Scientist: The site on this bacterial GAF domain-containing protein mixes methionine, tryptophan and alanine with acidic side chains and arginines. How does a minibinder cover the greasy parts while accommodating the charges?

The target sequence is: MSVLDEIRSVLASAYSRMEKAERIAELIRKSHAYRWVGVYDVDGDEIAVIAWSGPKEPSYARFPVSEGLCGAAVRSKAAVVVDDVTKDPRYLTTFDSTRSEIVVPVLHPATGAALGVIDVESERRDAFSDDDRALLEGCASALTGLWE

The 69-residue starting binder is: QRAFNYGNDSSREASDFAAKIVDEIIAKGLTTEEEQKAKYEEVKEKYGLSSKEAKYMKVWAKDELRRRQ

In silico complex, binder last:
């Protein structure tokens, strides 16, 4: 069963919205051995964590869409890949140990509105390839059901 | 008191609940990490939160406490 099929199965379950997001974050993290995966809600002009999978909680539960790489992905409606966050002024610290990050927006299939983001962070520089982007864009497309 | 339902509640409800917890932390002068951890356990028991719900309650409360400093 593909990770996309597993995501769809979780979305169809009777789990709460937070539990669905947590299980989906874990599915994504374990499928490609990512260090940390967060699923975030876009609520007006704020981005707010729904759930994550990884060793530690994020430093911020919520922050403005004007801030962070998550904010950049929301505003551009496109994936943001940063090979070295220590050299990117947009980075809003989730962990001091983070060195690279990829953020993929969850876009409403009809309107193109940014509903949320998938945030993936690594302690290694240059951790994310085009294959990771393609995978995560597929996951984001499947994840739109969390907003239904 | 109403039990918080993290699974179906909005980020506004999570933020409001966190604000109440932090109001009590500040009012009681709970300035150490140990005292604050004890408060989070008290809240977990008082509201019957699962371990997962308590995990998210702590994230929101710590974020709110930081914002007030």
């Amino acid at each position: 069963m593909s990770v996309l099929d597993e995501i769809r199965s979780v979305l169809a379950s009777a789990y709460s919205r937070m539990e669905k997001a947590e299980r989906i974050a874990e599915l994504i993290r374990k499928s490609h051995a990512y260090r940390w995966v967060g699923v975030y809600d876009v609520d007006g002009d704020e981005i707010a964590v729904i759930a994550w999978s990884g060793p530690k909680e994020p430093s911020y539960a919520r922050f403005p869409v004007s801030e962070g790489l998550c904010g950049a992905a929301v505003r551009s409606k496109a994936a943001v890949v940063v090979d070295d966050v220590t050299k990117d002024p947009r980075y809003l610290t989730t962990f001091d140990s983070t060195r690279s990050e990829i953020v993929v927006p969850v876009l409403h299939p009809a309107t193109g509105a940014a509903l949320g983001v998938i945030d993936v962070e690594s302690e290694r520089r240059d951790a994310f390839s085009d294959d990771d982007r393609a995978l995560l864009e597929g996951c984001a497309s499947a994840l739109t059901g969390l907003w239904e | 008191q109403r039990a918080f339902n993290y699974g179906n509640d909005s980020s506004r409800e999570a933020s409001d609940f966190a604000a109440k917890i932090v109001d009590e932390i500040i009012a009681k002068g709970l300035t150490t990490e140990e005292e604050q951890k004890a408060k989070y356990e008290e809240v977990k028991e008082k509201y019957g939160l699962s371990s997962k719900e308590a995990k998210y309650m702590k994230v929101w409360a710590k974020d709110e406490l930081r914002r007030r400093q």

Colleague: It lays its third helix across the site, with the first helix touching the edge. All structures and binding outcomes here come from computation, not experiment.

Scientist: Each round tests binder substitutions against the incumbent, the best design so far. Take Lys52→Trp. The lysine forms a salt bridge with target Glu22 and lies near target Arg23.

Colleague: Predicted affinity is about the same, so the start remains the incumbent. The tryptophan packs against target Met18, Glu22, Ala51 and Trp52, but polar bonds to Glu22 disappear. The gain and loss may cancel.

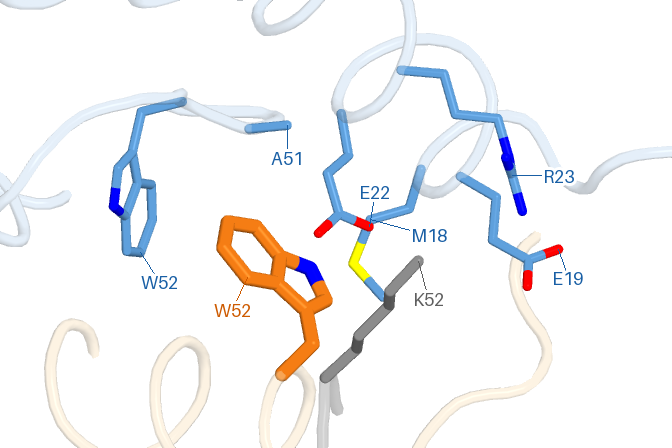
Binder Lys52→Trp beside target Met18, Glu22 and Trp52, with the old side chain gray, the new one orange and target residues blue. Each close-up shows one of several predicted models, with close polar atoms joined by dashes; the text counts only contacts that most of the models share.

Scientist: What about Tyr6→Thr, in a loop that grazes target Met18?

Colleague: The predicted effect is neutral. Threonine makes no lasting contact, and the ring probably contributes little to begin with.

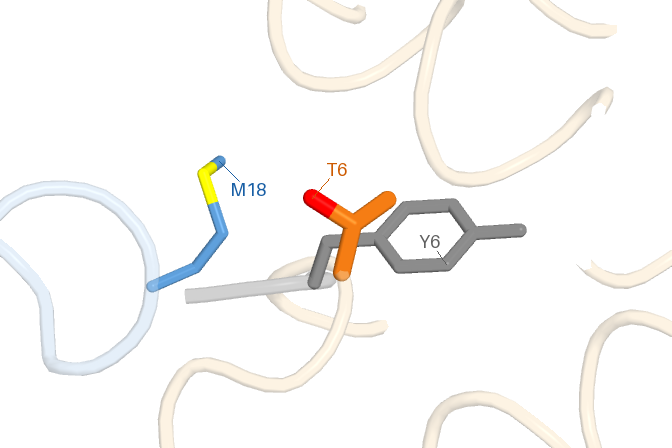
Tyr6→Thr near target Met18.

Scientist: Val59 rests against target Trp52, Glu57 and Ala61. What does Val59→Ala do?

Colleague: It performs on a par in silico. Alanine no longer reaches Ala61 but still touches the other two, which apparently suffices.

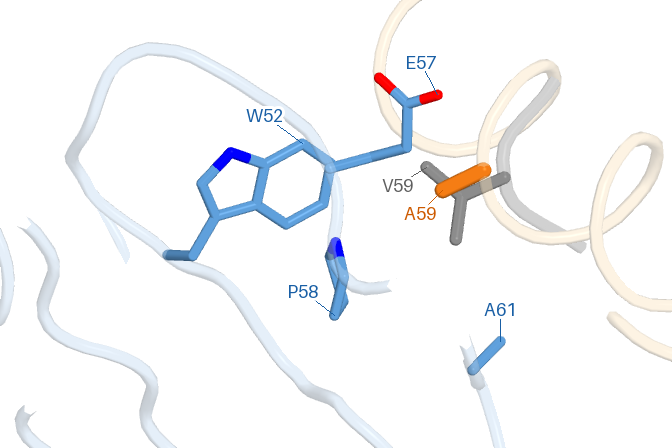
Val59→Ala with target Trp52, Glu57 and Ala61.

Scientist: And Asp63→Glu, where the aspartate leans on target Ala61?

Colleague: Predicted affinity hardly moves. The longer acid hydrogen-bonds to the Ala61 backbone, while other contacts come and go, suggesting an even trade.

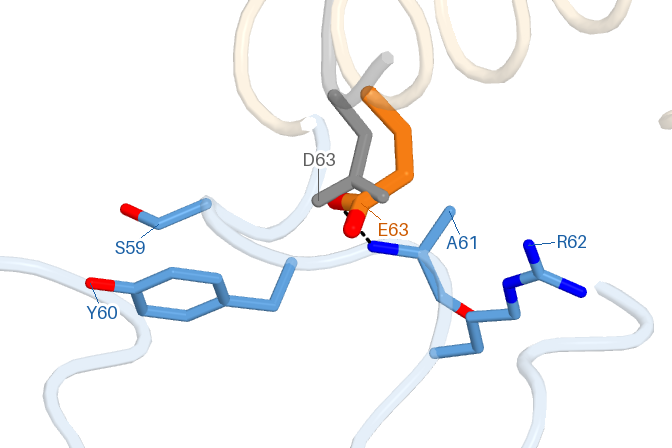
Asp63→Glu with target Tyr60, Ala61 and Arg62.

Scientist: Lys62→Val replaces the salt-bridge partner of target Glu57.

Colleague: It is predicted to leave binding about level, although valine has no stable contact. That bridge may be worth little, as is common when water competes for both charges.

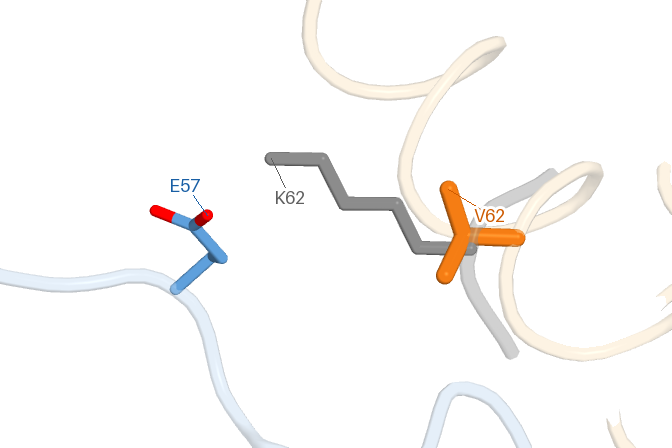
Lys62→Val near target Glu57.

Scientist: Trp60 lies against target Ala48, Ala61 and Arg62. How does Trp60→Tyr fare?

Colleague: The two tie in silico. Tyrosine keeps the Ala61 contact and hydrogen-bonds to the backbone of target Val49, perhaps compensating for its smaller ring. The incumbent is still the start.

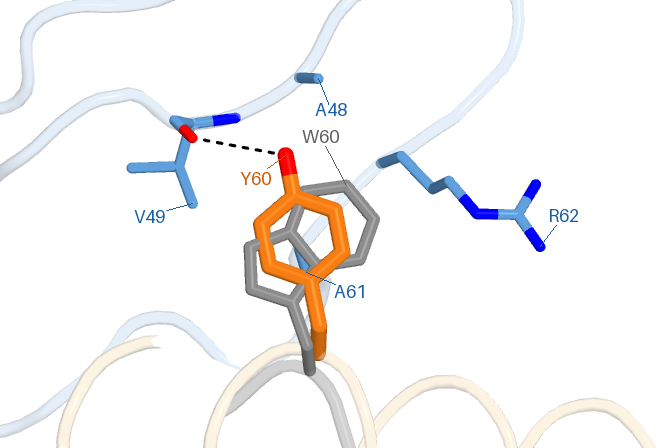
Trp60→Tyr with target Ala48, Val49, Ala61 and Arg62.

Scientist: In the first helix, Ser15 hydrogen-bonds to target Arg62. What happens with Ser15→Ala?

Colleague: It outperforms the start in silico and becomes the incumbent. Alanine only brushes Arg62, so the contacts don't explain the gain. Its stronger preference for helices might.

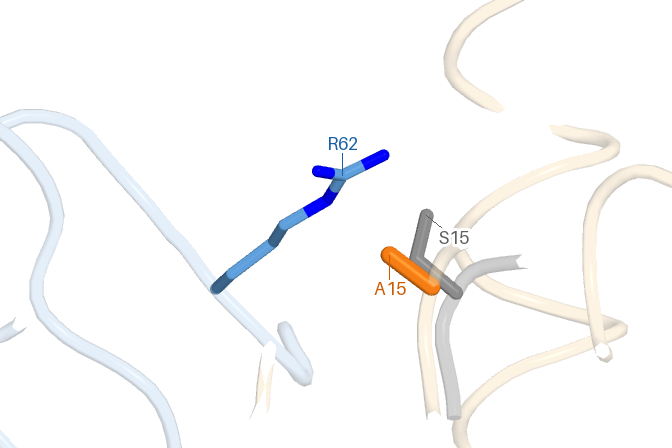
Ser15→Ala near target Arg62.

Scientist: Next come Asp9→Ala, in the loop, and Asp16→Ala, in the first helix. Neither aspartate has a lasting target contact.

Colleague: Predicted affinity is much higher, and both substitutions join Ala15 in the incumbent. The alanines make no lasting contact either, but binder Asn8 now engages target Ser16 and the Arg17 backbone, and binder Ser11 hydrogen-bonds to target Asp41. Removing negative charge may ease the approach to target Asp41 and Asp43, or the segment may settle into a better shape. Neither substitution can be credited alone.

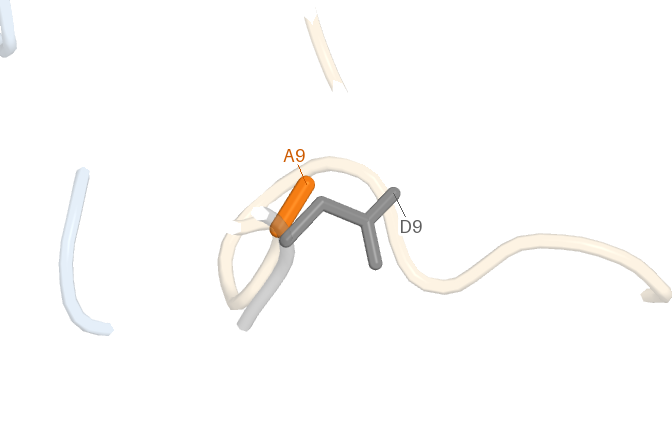
Asp9→Ala, with no target residue close enough to draw.

Scientist: In this incumbent, Arg12 packs against target Asp43 and forms a salt bridge. What of Arg12→Lys?

Colleague: The predicted effect is negligible, so arginine stays. Lysine preserves both interactions, suggesting that either long cation serves.

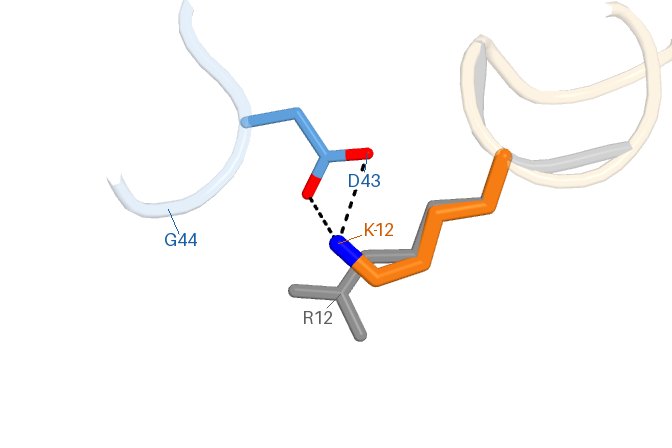
Arg12→Lys with target Asp43 and Gly44.

Scientist: Now Arg12→Ser with Tyr56→Phe. Besides that Asp43 bridge, this involves a tyrosine that contacts target Met18, Glu22, Ala51 and Trp52, hydrogen-bonding to Glu22 and the Trp52 backbone.

Colleague: The pair is predicted to diminish binding. Serine offers Asp43 a hydrogen bond in place of the bridge. Phenylalanine keeps the packing but has no hydroxyl for hydrogen bonding. Either loss could be responsible.

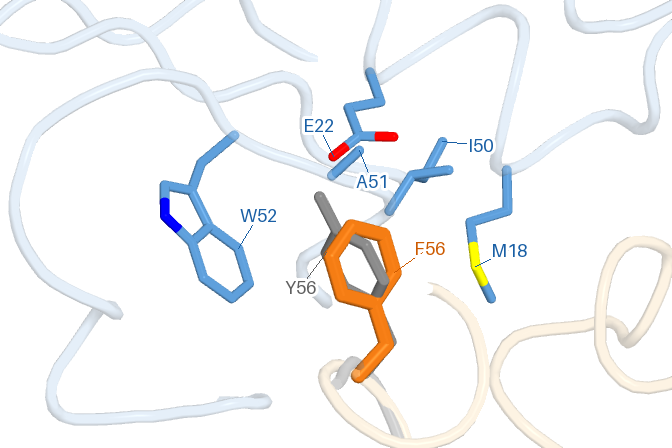
Tyr56→Phe with target Met18, Glu22, Ala51 and Trp52.

Scientist: What about Tyr56→Trp at that same spot, plus Glu64→Ala, where the glutamate pairs with target Arg62?

Colleague: That design underperforms badly in silico. Tryptophan retains only the contacts with target Met18 and Ala51, and alanine leaves the Arg62 bridge broken. The larger ring may fit poorly, though the lost charge pair could matter too.

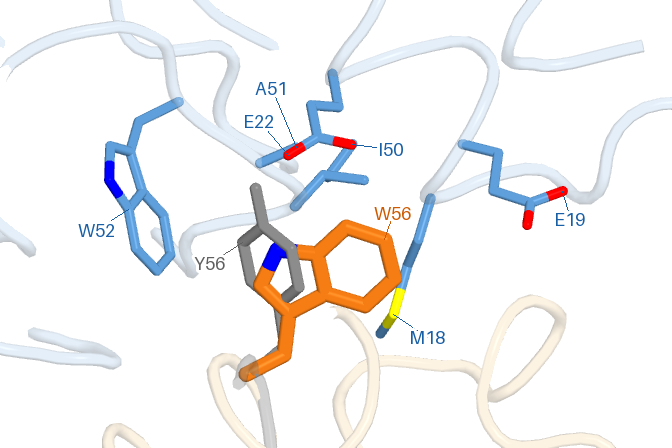
Tyr56→Trp with target Met18, Glu22, Ala51 and Trp52.

Scientist: Another round combines Tyr56→Leu with Gly7→Glu. The glycine's backbone hydrogen-bonds to the backbone of target Arg17 and Met18.

Colleague: The predicted effect is strongly negative. Leucine only skims the tyrosine's patch. Glutamate bonds to target Ser16, but the backbone pairing goes, along with the contacts of binder Asn8 and Ser11. The loop may need glycine's flexibility, and leucine may be too small, but the effects can't be separated.

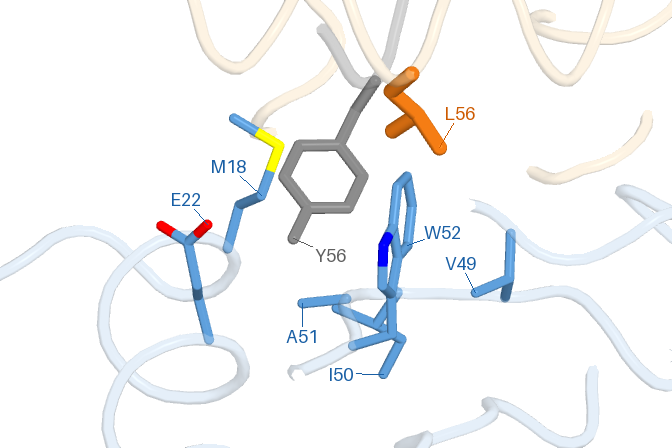
Tyr56→Leu with target Met18, Val49, Ile50 and Trp52.

Scientist: Arg67 bridges to target Glu46, yet also lies against the like-charged target Arg62. How does Arg67→Leu compare?

Colleague: Predicted affinity is lower. Leucine loses the bridge and scarcely reaches Arg62. The arginine's attraction and packing seem to outweigh any repulsion.

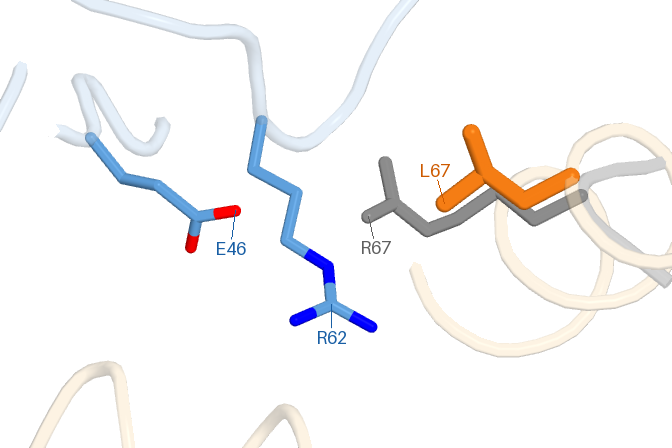
Arg67→Leu with target Glu46 and Arg62.

Scientist: Consider Glu53→Arg with Trp60→Val. The glutamate touches target Met18, and the tryptophan covers target Ala48, Ala61 and Arg62.

Colleague: Together they are predicted to diminish binding sharply. No reliable binding arrangement emerges, so new contacts can't be described. Reversing the charge, removing the ring, or both could be the cause.

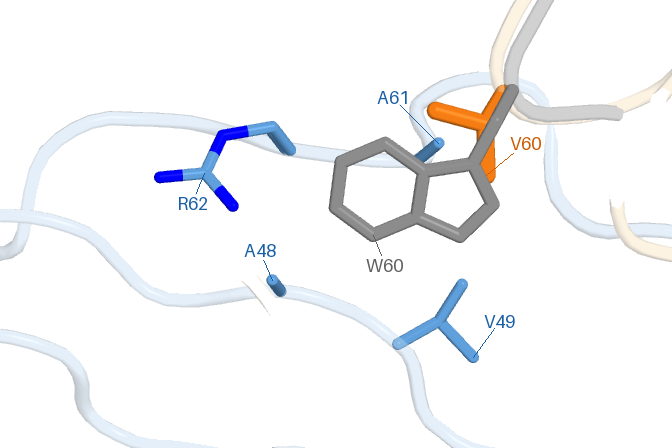
Trp60→Val with target Ala48, Val49, Ala61 and Arg62.

Scientist: And Tyr56→Phe with Asp63→Gln? The tyrosine bonds to target Glu22 and Trp52, while the aspartate now rests on target Tyr60 and Ala61.

Colleague: Predicted affinity is far lower. Both replacements keep their packing, and glutamine adds a hydrogen bond to the Ala61 backbone. The missing hydroxyl is again a suspect, as is the lost negative charge near target Arg62.

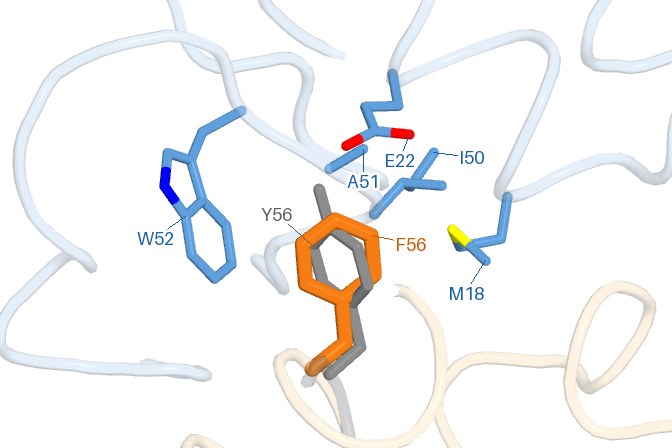
Tyr56→Phe with target Met18, Glu22, Ala51 and Trp52.

Scientist: What does Asp63→Tyr do alone, against the same target Tyr60 and Ala61?

Colleague: It underperforms in silico. Tyrosine touches both and bonds to the backbone of target Arg62, while binder Val59 loses its contact with Ala61. Since glutamate was tolerated earlier, an acid may suit this position better than a neutral side chain.

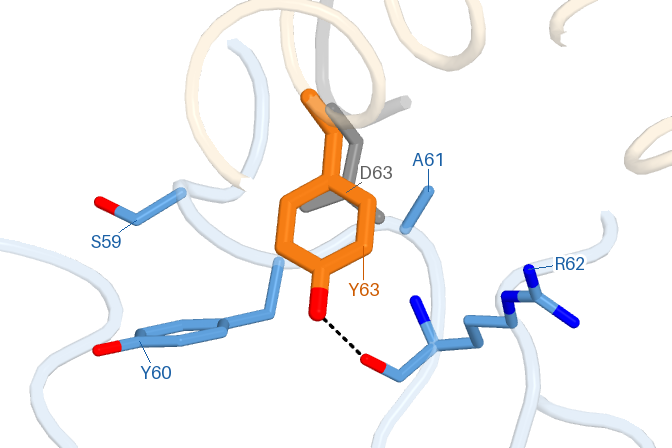
Asp63→Tyr with target Tyr60, Ala61 and Arg62.

Scientist: How about Glu53→Lys by itself, where the glutamate packs against target Met18?

Colleague: The predicted effect is large and negative. Lysine still touches Met18, but binder Tyr56 loses its hydrogen bond to target Glu22, and contacts along the first helix shift. Local packing doesn't explain it. Charge reversal plausibly does, which would also fit the round with arginine here.

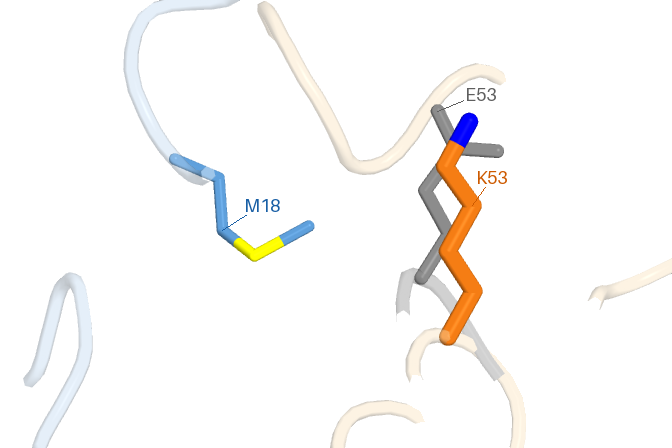
Glu53→Lys beside target Met18.

Scientist: Then Tyr56→Leu with Glu64→Pro, replacing the ring near target Met18 and Glu22 and the salt-bridge partner of target Arg62?

Colleague: This pair underperforms by a wide margin in silico, and the binder shifts position. Leucine touches only target Met18 and Trp52, proline has no lasting contact, and the salt bridges of binder Lys55 and Lys62 vanish. Proline probably distorts the helix, compounding the loss of the ring.

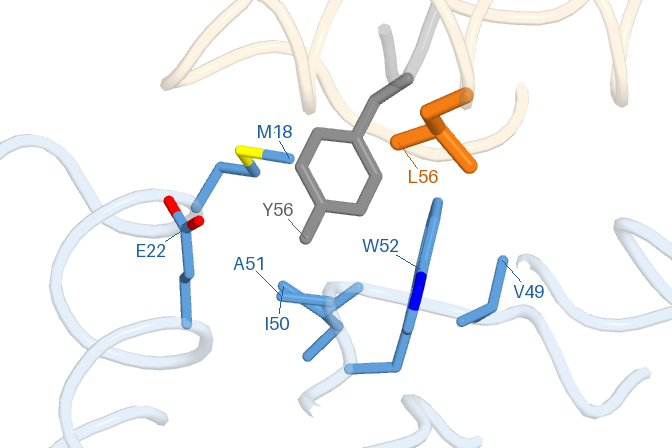
Tyr56→Leu with target Met18, Glu22, Ala51 and Trp52.

Scientist: Which design is best overall?

Colleague: The incumbent carrying Asp9→Ala, Ser15→Ala and Asp16→Ala. Its predicted affinity is much higher than the start's, and its interface is modelled with confidence.

Its sequence is: QRAFNYGNASSREAAAFAAKIVDEIIAKGLTTEEEQKAKYEEVKEKYGLSSKEAKYMKVWAKDELRRRQ

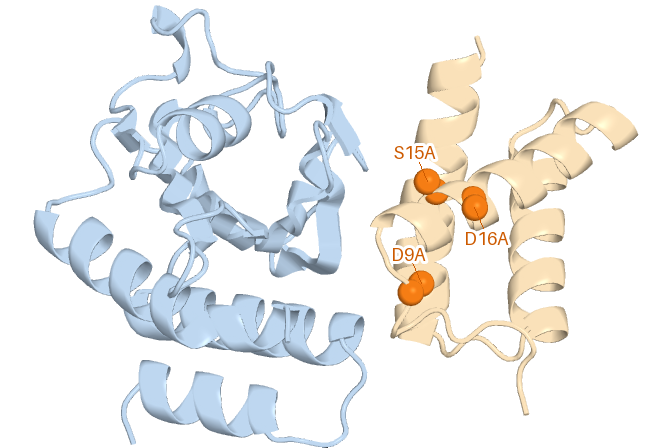
The whole final complex, with the target pale blue, the binder pale orange and side chains that differ from the start as orange spheres.

Scientist: So what does this target want from a binder?

Colleague: The predictions favor aromatic side chains on the third helix, surrounded by matching charges. Binder Tyr56 covers target Met18, Ala51 and Trp52 while bonding to Glu22. Every design replacing it fares worse, though each carries another substitution too. At binder position 60, tryptophan or tyrosine serves against target Ala61.

They also favor keeping binder Glu53, an acid at 63, and Arg67 facing target Glu46. With less direct evidence, they support a cation at 12 for target Asp43, Glu64 for target Arg62, and Gly7 for backbone pairing. Binder positions 6, 52, 59 and 62 tolerate the changes tried.

At the edge, the predictions prefer alanine at binder position 15, and at 9 and 16 together, although these alanines hardly touch the target. They argue against a positive charge at 53, tyrosine at 63, leucine at 67 and, more tentatively, shrinking the aromatic anchors or putting proline in the third helix.